# Fitting a minibinder to the ELMO domain of ELMO domain-containing protein A

How does a small helical protein cover a surface where greasy side chains lie among polar and charged ones? Burying hydrocarbon is favorable, but polar groups stripped of water generally need new partners. That was the problem at this site on the ELMO domain of ELMO domain-containing protein A from Dictyostelium discoideum.

The target: EHDALLMKLWSLTYPGVKLESRVSEQWKQMGFQGTDPCTDFRAMGIWGLDNLIYFAQNYNEKFRKIVNSQIDRKEREYPTATAGIVLTFELYNSIFKMGTPNLNPYNSTTSNTTSNTTSTTNIDDLPFFPLFFSHPHAFEEVYCTTFQILDSTWDDMNGTYMHFQKIMSSVKNLIITAL

The starting minibinder: MKKTEIQIALEEFKKNPDDKSAAEKLIQAFVRAKKSGKDNTDDYAAAIDYLIHALLHFSYKELKKLFNQ

Computed backbone of the complex, before any changes:
Amino acid sequence: EHDALLMKLWSLTYPGVKLESRVSEQWKQMGFQGTDPCTDFRAMGIWGLDNLIYFAQNYNEKFRKIVNSQIDRKEREYPTATAGIVLTFELYNSIFKMGTPNLNPYNSTTSNTTSNTTSTTNIDDLPFFPLFFSHPHAFEEVYCTTFQILDSTWDDMNGTYMHFQKIMSSVKNLIITAL
Amino acid sequence: MKKTEIQIALEEFKKNPDDKSAAEKLIQAFVRAKKSGKDNTDDYAAAIDYLIHALLHFSYKELKKLFNQ
């Protein structure tokens, strides 16, 4: 069950603030979509929660600054916890599934590729994949760095929630190109 | 033995992890090694954690410029 981990995330994000119950409107302050964060993790399972906790625990000041900055953004806010869950999904697909062999036996390489692409698809996609298994927390560290750059990019691009997916994808793809 | 550009930049970044110039050199060394096909697993193993953190010295626009060179 997720209960102990959810309480840990809450206490790291809002020290000294009592959560009224595990199902509570208070979770929306952190940017979960509803009153029960368990419903927000259905696509990612516990991994989405583990990454949020890793960030909140190991880079607490940076994490809390991101959560609290949404207040100043007012109508331009993005829901921090939702963004963190989406980021887990986006990074997982870019790092692990991009290099996974396709079941298509005649996989056409007719898709357009450009010499200036920042996509990771034109690198022999797995040179860093084995390194992620040998380096403790490499995925989590990429997650934390990407999230921080996402947050600063939101302001630089004058982001609103209508731009959420575009900005998320742009930042994630840029970071993956660096790897 | 001759050190690779990545190894040289990594040593400098380790000494000066708050130095944006050192972070830039590490990132550029990886970009150049990938373009030339001279990157290798040992350099990635030694430097990947540092590369991840070096990225934090730069904005999205700056990173886009670094990678599109």

All structures were computed, and every effect on binding was judged from a prediction model's assessment of the interface, not measured. Each step tested one binder mutation against the baseline, the best design up to that point.

## p.Ile52Leu

With p.Ile52Leu, in helix 3, the design was more likely to bind, by the model, and became the baseline. Isoleucine had rested against the target's Glu141 and Val142, with a backbone hydrogen bond to Thr145. Leucine packed against all of these, suggesting that branching farther from the backbone fitted better, although hydrogen bonds from binder Lys34 to target Ala178 and from binder His53 to target Glu141 disappeared.

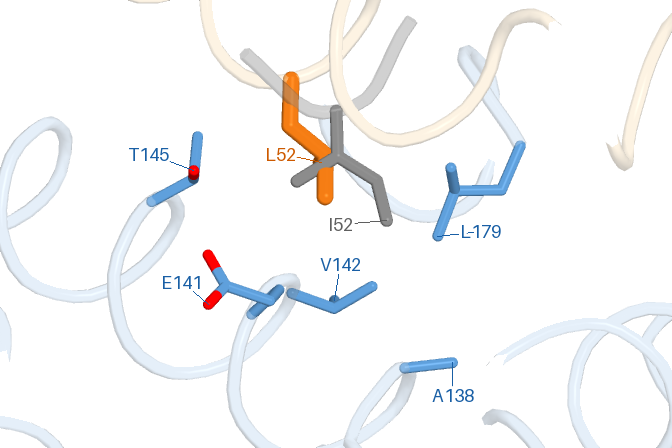
Binder mutation p.Ile52Leu, old side chain gray and new orange, with target residues including Glu141, Val142 and Thr145 in blue. The close-ups each come from a single predicted structure, whose polar contacts are dashed; only those that persist from model to model count as bonds in the text.

## p.Leu56Ser

One turn along, p.Leu56Ser was expected to hurt and was dropped. Leucine had covered the target's Thr145, Gln148 and Ile149, whereas serine no longer reached Ile149. Contacts shifted elsewhere too, but the likely cost was lost hydrophobic cover.

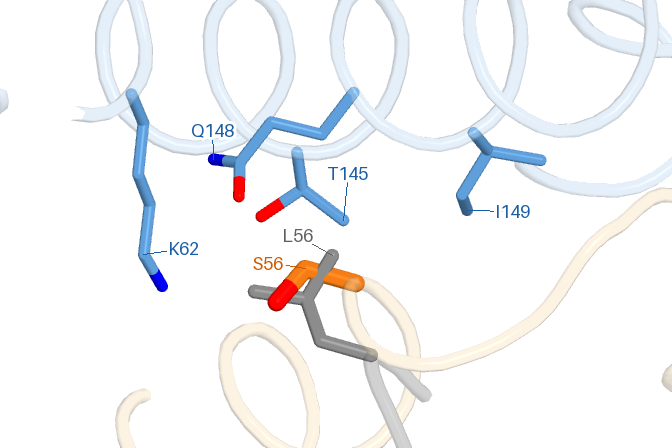
Mutation p.Leu56Ser beside target Thr145, Gln148 and Ile149.

## p.Asp19Glu

The predicted effect of the loop mutation p.Asp19Glu was negative, so the baseline stood. Neither acid made lasting contact with the target, and binder His53 gained a hydrogen bond to target Tyr59. The contacts did not explain this result.

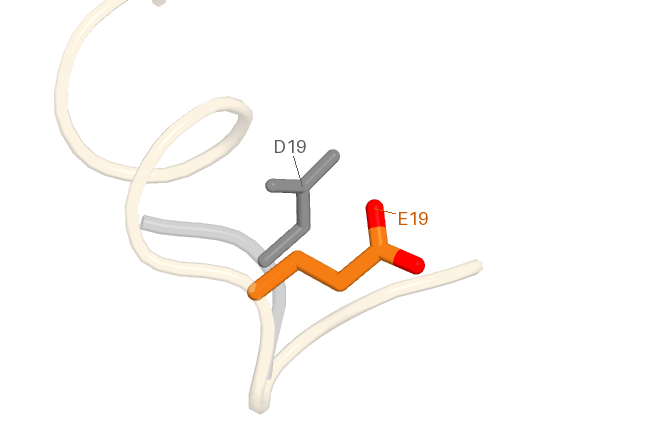
Mutation p.Asp19Glu, with no target residue near enough to draw.

## p.Phe67Leu

In helix 4, p.Phe67Leu left predicted binding about the same and was not adopted. Leucine lay against the target's Leu174 and Ala178 just as phenylalanine had, so the aromatic ring appeared dispensable.

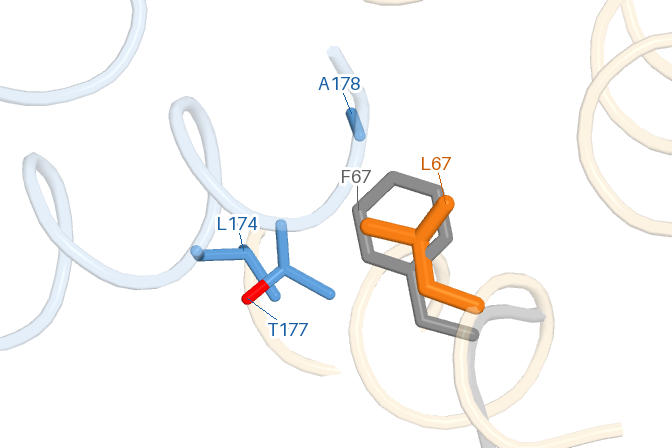
Mutation p.Phe67Leu with target Leu174, Thr177 and Ala178.

## p.Tyr44Ser

The helix 3 mutation p.Tyr44Ser made binding less likely, by the model, and was discarded. Tyrosine had leaned on the target's Leu179 and hydrogen-bonded to its backbone, while serine only grazed target Phe128. Serine still had a hydroxyl, but presumably lacked the ring's reach and packing surface.

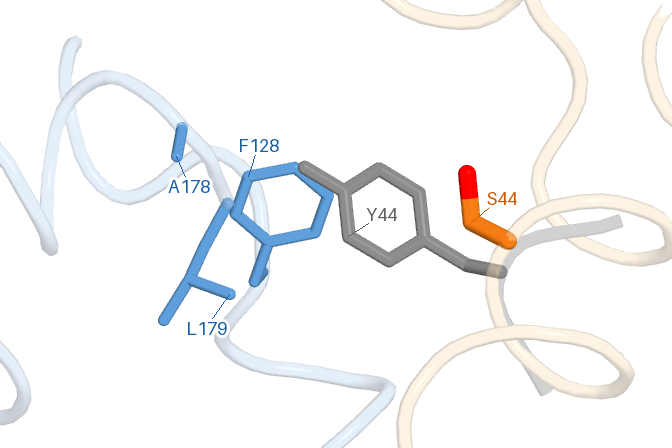
Mutation p.Tyr44Ser near target Phe128, Ala178 and Leu179.

## p.Ile48Phe

Also in helix 3, p.Ile48Phe was expected to help slightly and joined the baseline. Isoleucine had touched the target's Leu131 and His135; phenylalanine kept those and added Phe128, Ala138 and Val142. The broader ring probably filled this largely nonpolar patch somewhat better.

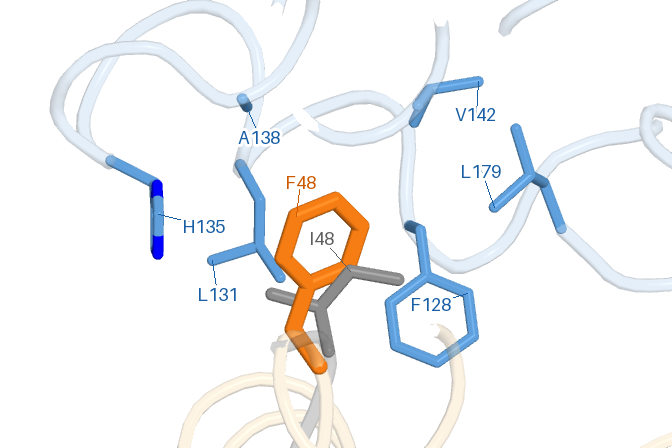
Mutation p.Ile48Phe among target Phe128, Leu131, His135, Ala138 and Val142.

## p.Ala45Ile

The predicted effect of p.Ala45Ile, a turn earlier, was neutral, and alanine stayed. Alanine had only brushed target Leu131, whereas isoleucine met Ser134. Binder Thr41 and Asp49 also gained contact with target Pro130 and His135, respectively, so a wider footprint alone did not ensure a better prediction.

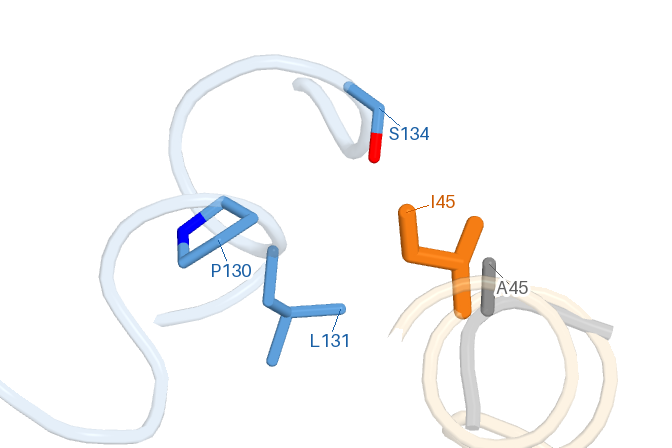
Mutation p.Ala45Ile beside target Pro130, Leu131 and Ser134.

## p.Lys34Met

With p.Lys34Met, in helix 2, the design was far less likely to bind, by the model, and lysine was retained. Methionine preserved the contact with target Pro127 but lost the hydrogen bond to the Thr177 backbone, and binder Phe67 came away from target Leu174. Methionine resembles lysine in shape yet cannot donate a side-chain hydrogen bond, so the missing charged amine was the probable cause.

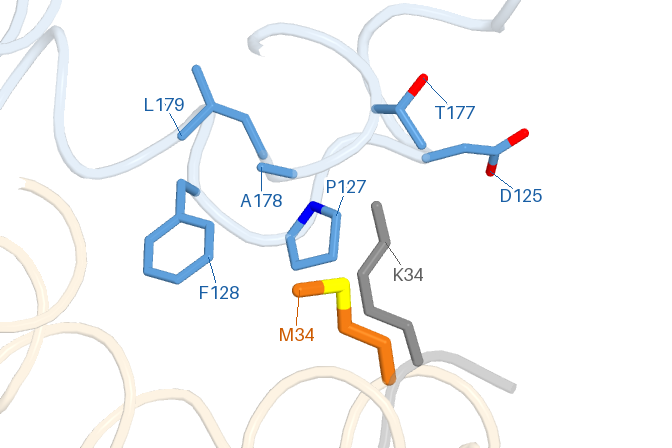
Mutation p.Lys34Met with target Pro127, Thr177, Ala178 and Leu179.

## p.Asp49Thr

Back in helix 3, p.Asp49Thr was expected neither to help nor to hurt and was set aside. Threonine, like aspartate, hydrogen-bonded to target His135, while binder His53 gained a hydrogen bond to target Tyr59. The negative charge seemed unnecessary.

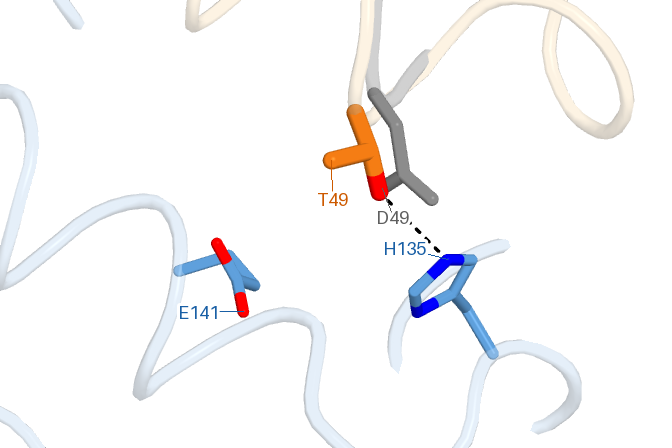
Mutation p.Asp49Thr near target His135 and Glu141.

## p.Phe67Ile

The helix 4 mutation p.Phe67Ile made no appreciable difference to predicted binding, and the baseline held. Isoleucine retained the ring's contacts with target Leu174, Thr177 and Ala178, again suggesting that a smaller hydrophobe sufficed. Elsewhere, some packing was added, and binder Asp49 came near the like-charged target Glu141.

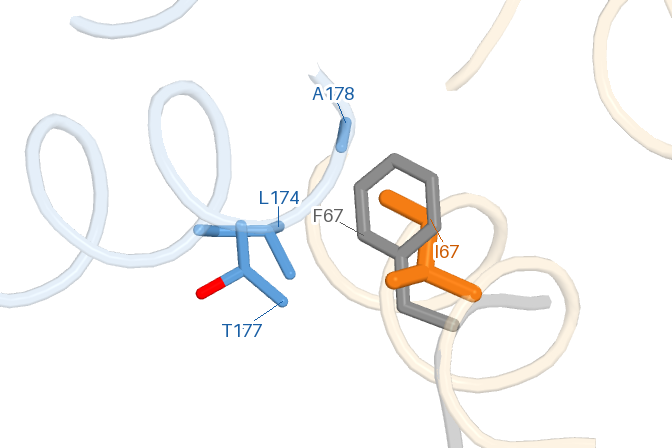
Mutation p.Phe67Ile against target Leu174, Thr177 and Ala178.

## p.Ala45Lys

With p.Ala45Lys, in helix 3, binding was about as likely as before, by the model, so it was not kept. Lysine settled against target Leu131, which alanine had scarcely reached. As with isoleucine, the position appeared to accept bulk without rewarding it.

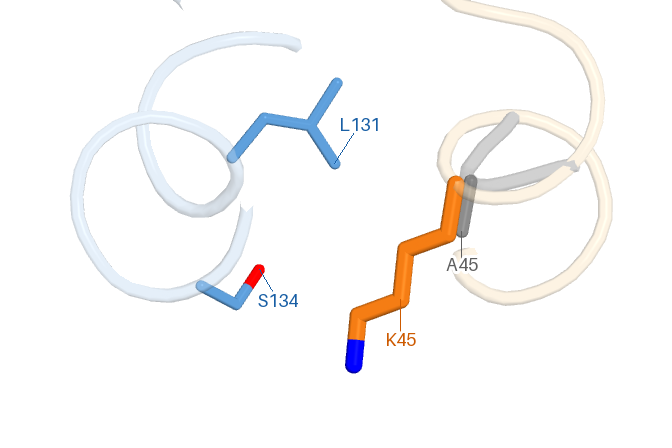
Mutation p.Ala45Lys beside target Leu131 and Ser134.

## p.Leu51Tyr

The predicted effect of p.Leu51Tyr, in helix 3, was positive, and it entered the baseline. Leucine had contacted target Phe128; tyrosine instead lay against Ala178 and hydrogen-bonded to its backbone. Nearby contacts also rearranged, with binder Lys34 reaching target Leu179 and binder Phe48 leaving target Ala138. The gain plausibly came from a side chain that could pack while satisfying a polar backbone group.

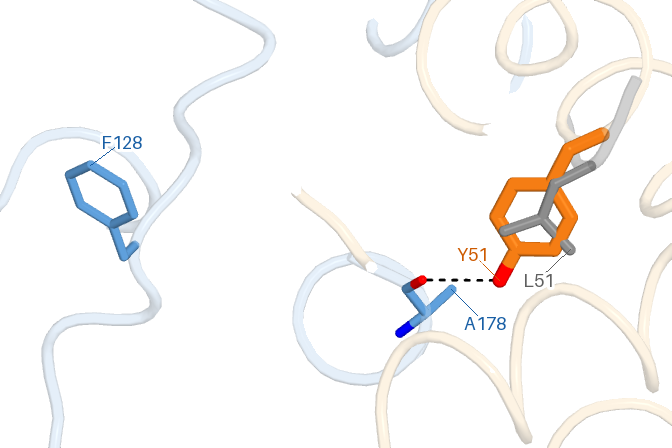
Mutation p.Leu51Tyr with target Phe128 and Ala178.

## p.Phe67Leu alongside Phe48 and Tyr51

Repeated on this baseline, p.Phe67Leu again had a neutral predicted effect and was left out. Leucine held on to target Leu174 and Ala178 but gave up Thr177, while binder Lys64, also in helix 4, reached target Leu174. The ring's contact with Thr177 apparently mattered little.

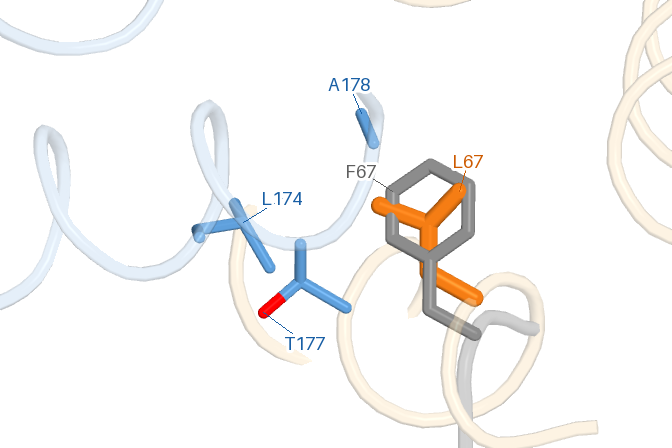
Mutation p.Phe67Leu beside target Leu174, Thr177 and Ala178.

## p.Phe48Trp

Enlarging a helix 3 ring with p.Phe48Trp left the modelled chance of binding essentially unchanged, so phenylalanine remained. Tryptophan kept target Leu131 and Val142 and traded Leu179 for His135 and Ala138. Binder Lys34 lost its hydrogen bond to the target's Thr177 backbone, which may have offset any benefit from the larger ring.

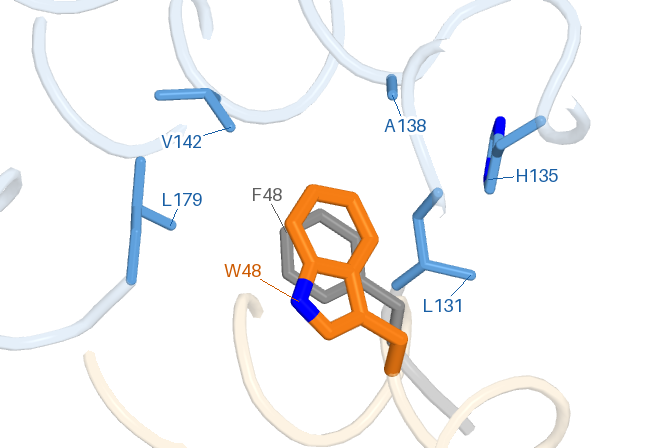
Mutation p.Phe48Trp among target Leu131, His135, Ala138, Val142 and Leu179.

## p.Ser59Tyr

In the binder loop before helix 4, p.Ser59Tyr was expected to hurt and was rejected. Both side chains merely skimmed target Asp156. Farther away, binder Asp49 lost touch with target His135 and Glu141, while binder Lys34, Tyr44 and Ala45 gained contacts. The bulkier loop residue may have shifted the binder's seating, though the contacts gave no clear cause.

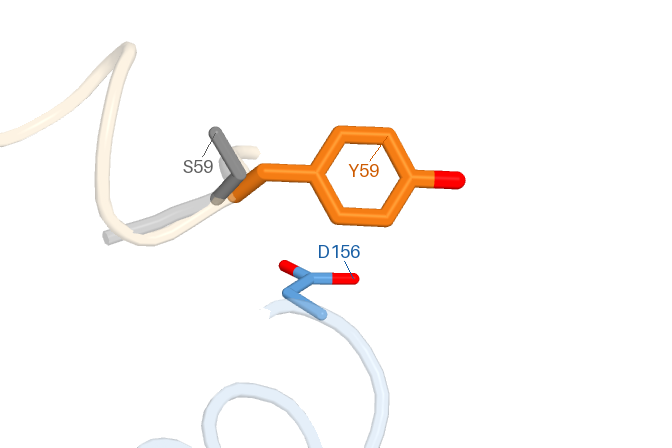
Mutation p.Ser59Tyr near target Asp156.

## p.Asp49Ile

For p.Asp49Ile, in helix 3, the predicted effect was negligible, and aspartate stayed. Isoleucine still touched target His135 and Glu141, but shed both the hydrogen bond to the former and the like-charge pairing with the latter. These changes may have cancelled or, given the threonine result, may each have been minor.

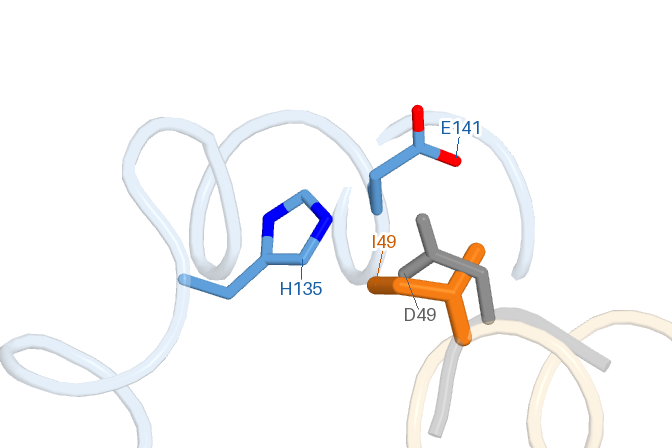
Mutation p.Asp49Ile with target His135 and Glu141.

## p.Ile48Phe, p.Leu51Tyr and p.Ile52Leu together

The best design carried these three mutations. It was far more likely to bind than the start, by the model, and its interface was predicted with confidence.

Its sequence: MKKTEIQIALEEFKKNPDDKSAAEKLIQAFVRAKKSGKDNTDDYAAAFDYYLHALLHFSYKELKKLFNQ

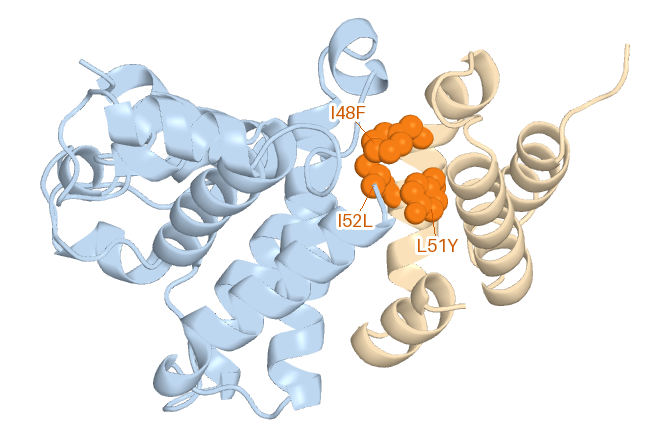
The whole final complex, target pale blue and binder pale orange, with side chains that differ from the start as orange spheres.

So what did this target want? The predictions favored a hydrophobic face on binder helix 3: an aromatic ring at 48 against target Leu131 and Val142, leucine at 52 over Val142 and Thr145, and leucine at 56 reaching Ile149. Binder Tyr60 and Leu63 extended that face toward target Leu174, although neither was varied.

They also favored long hydrogen-bond donors near the target backbone from Thr177 to Leu179, namely lysine at binder position 34 and tyrosine at 51. Tyrosine was preferred to serine at 44, though it was not among the final contacts. Binder positions 45 and 49 tolerated varied chemistry, and 67 accepted each hydrophobe tried.

The changes to avoid, by these predictions, were serine at binder positions 44 or 56, the loop substitutions of tyrosine at 59 and glutamate at 19, and above all the loss of the amine of Lys34.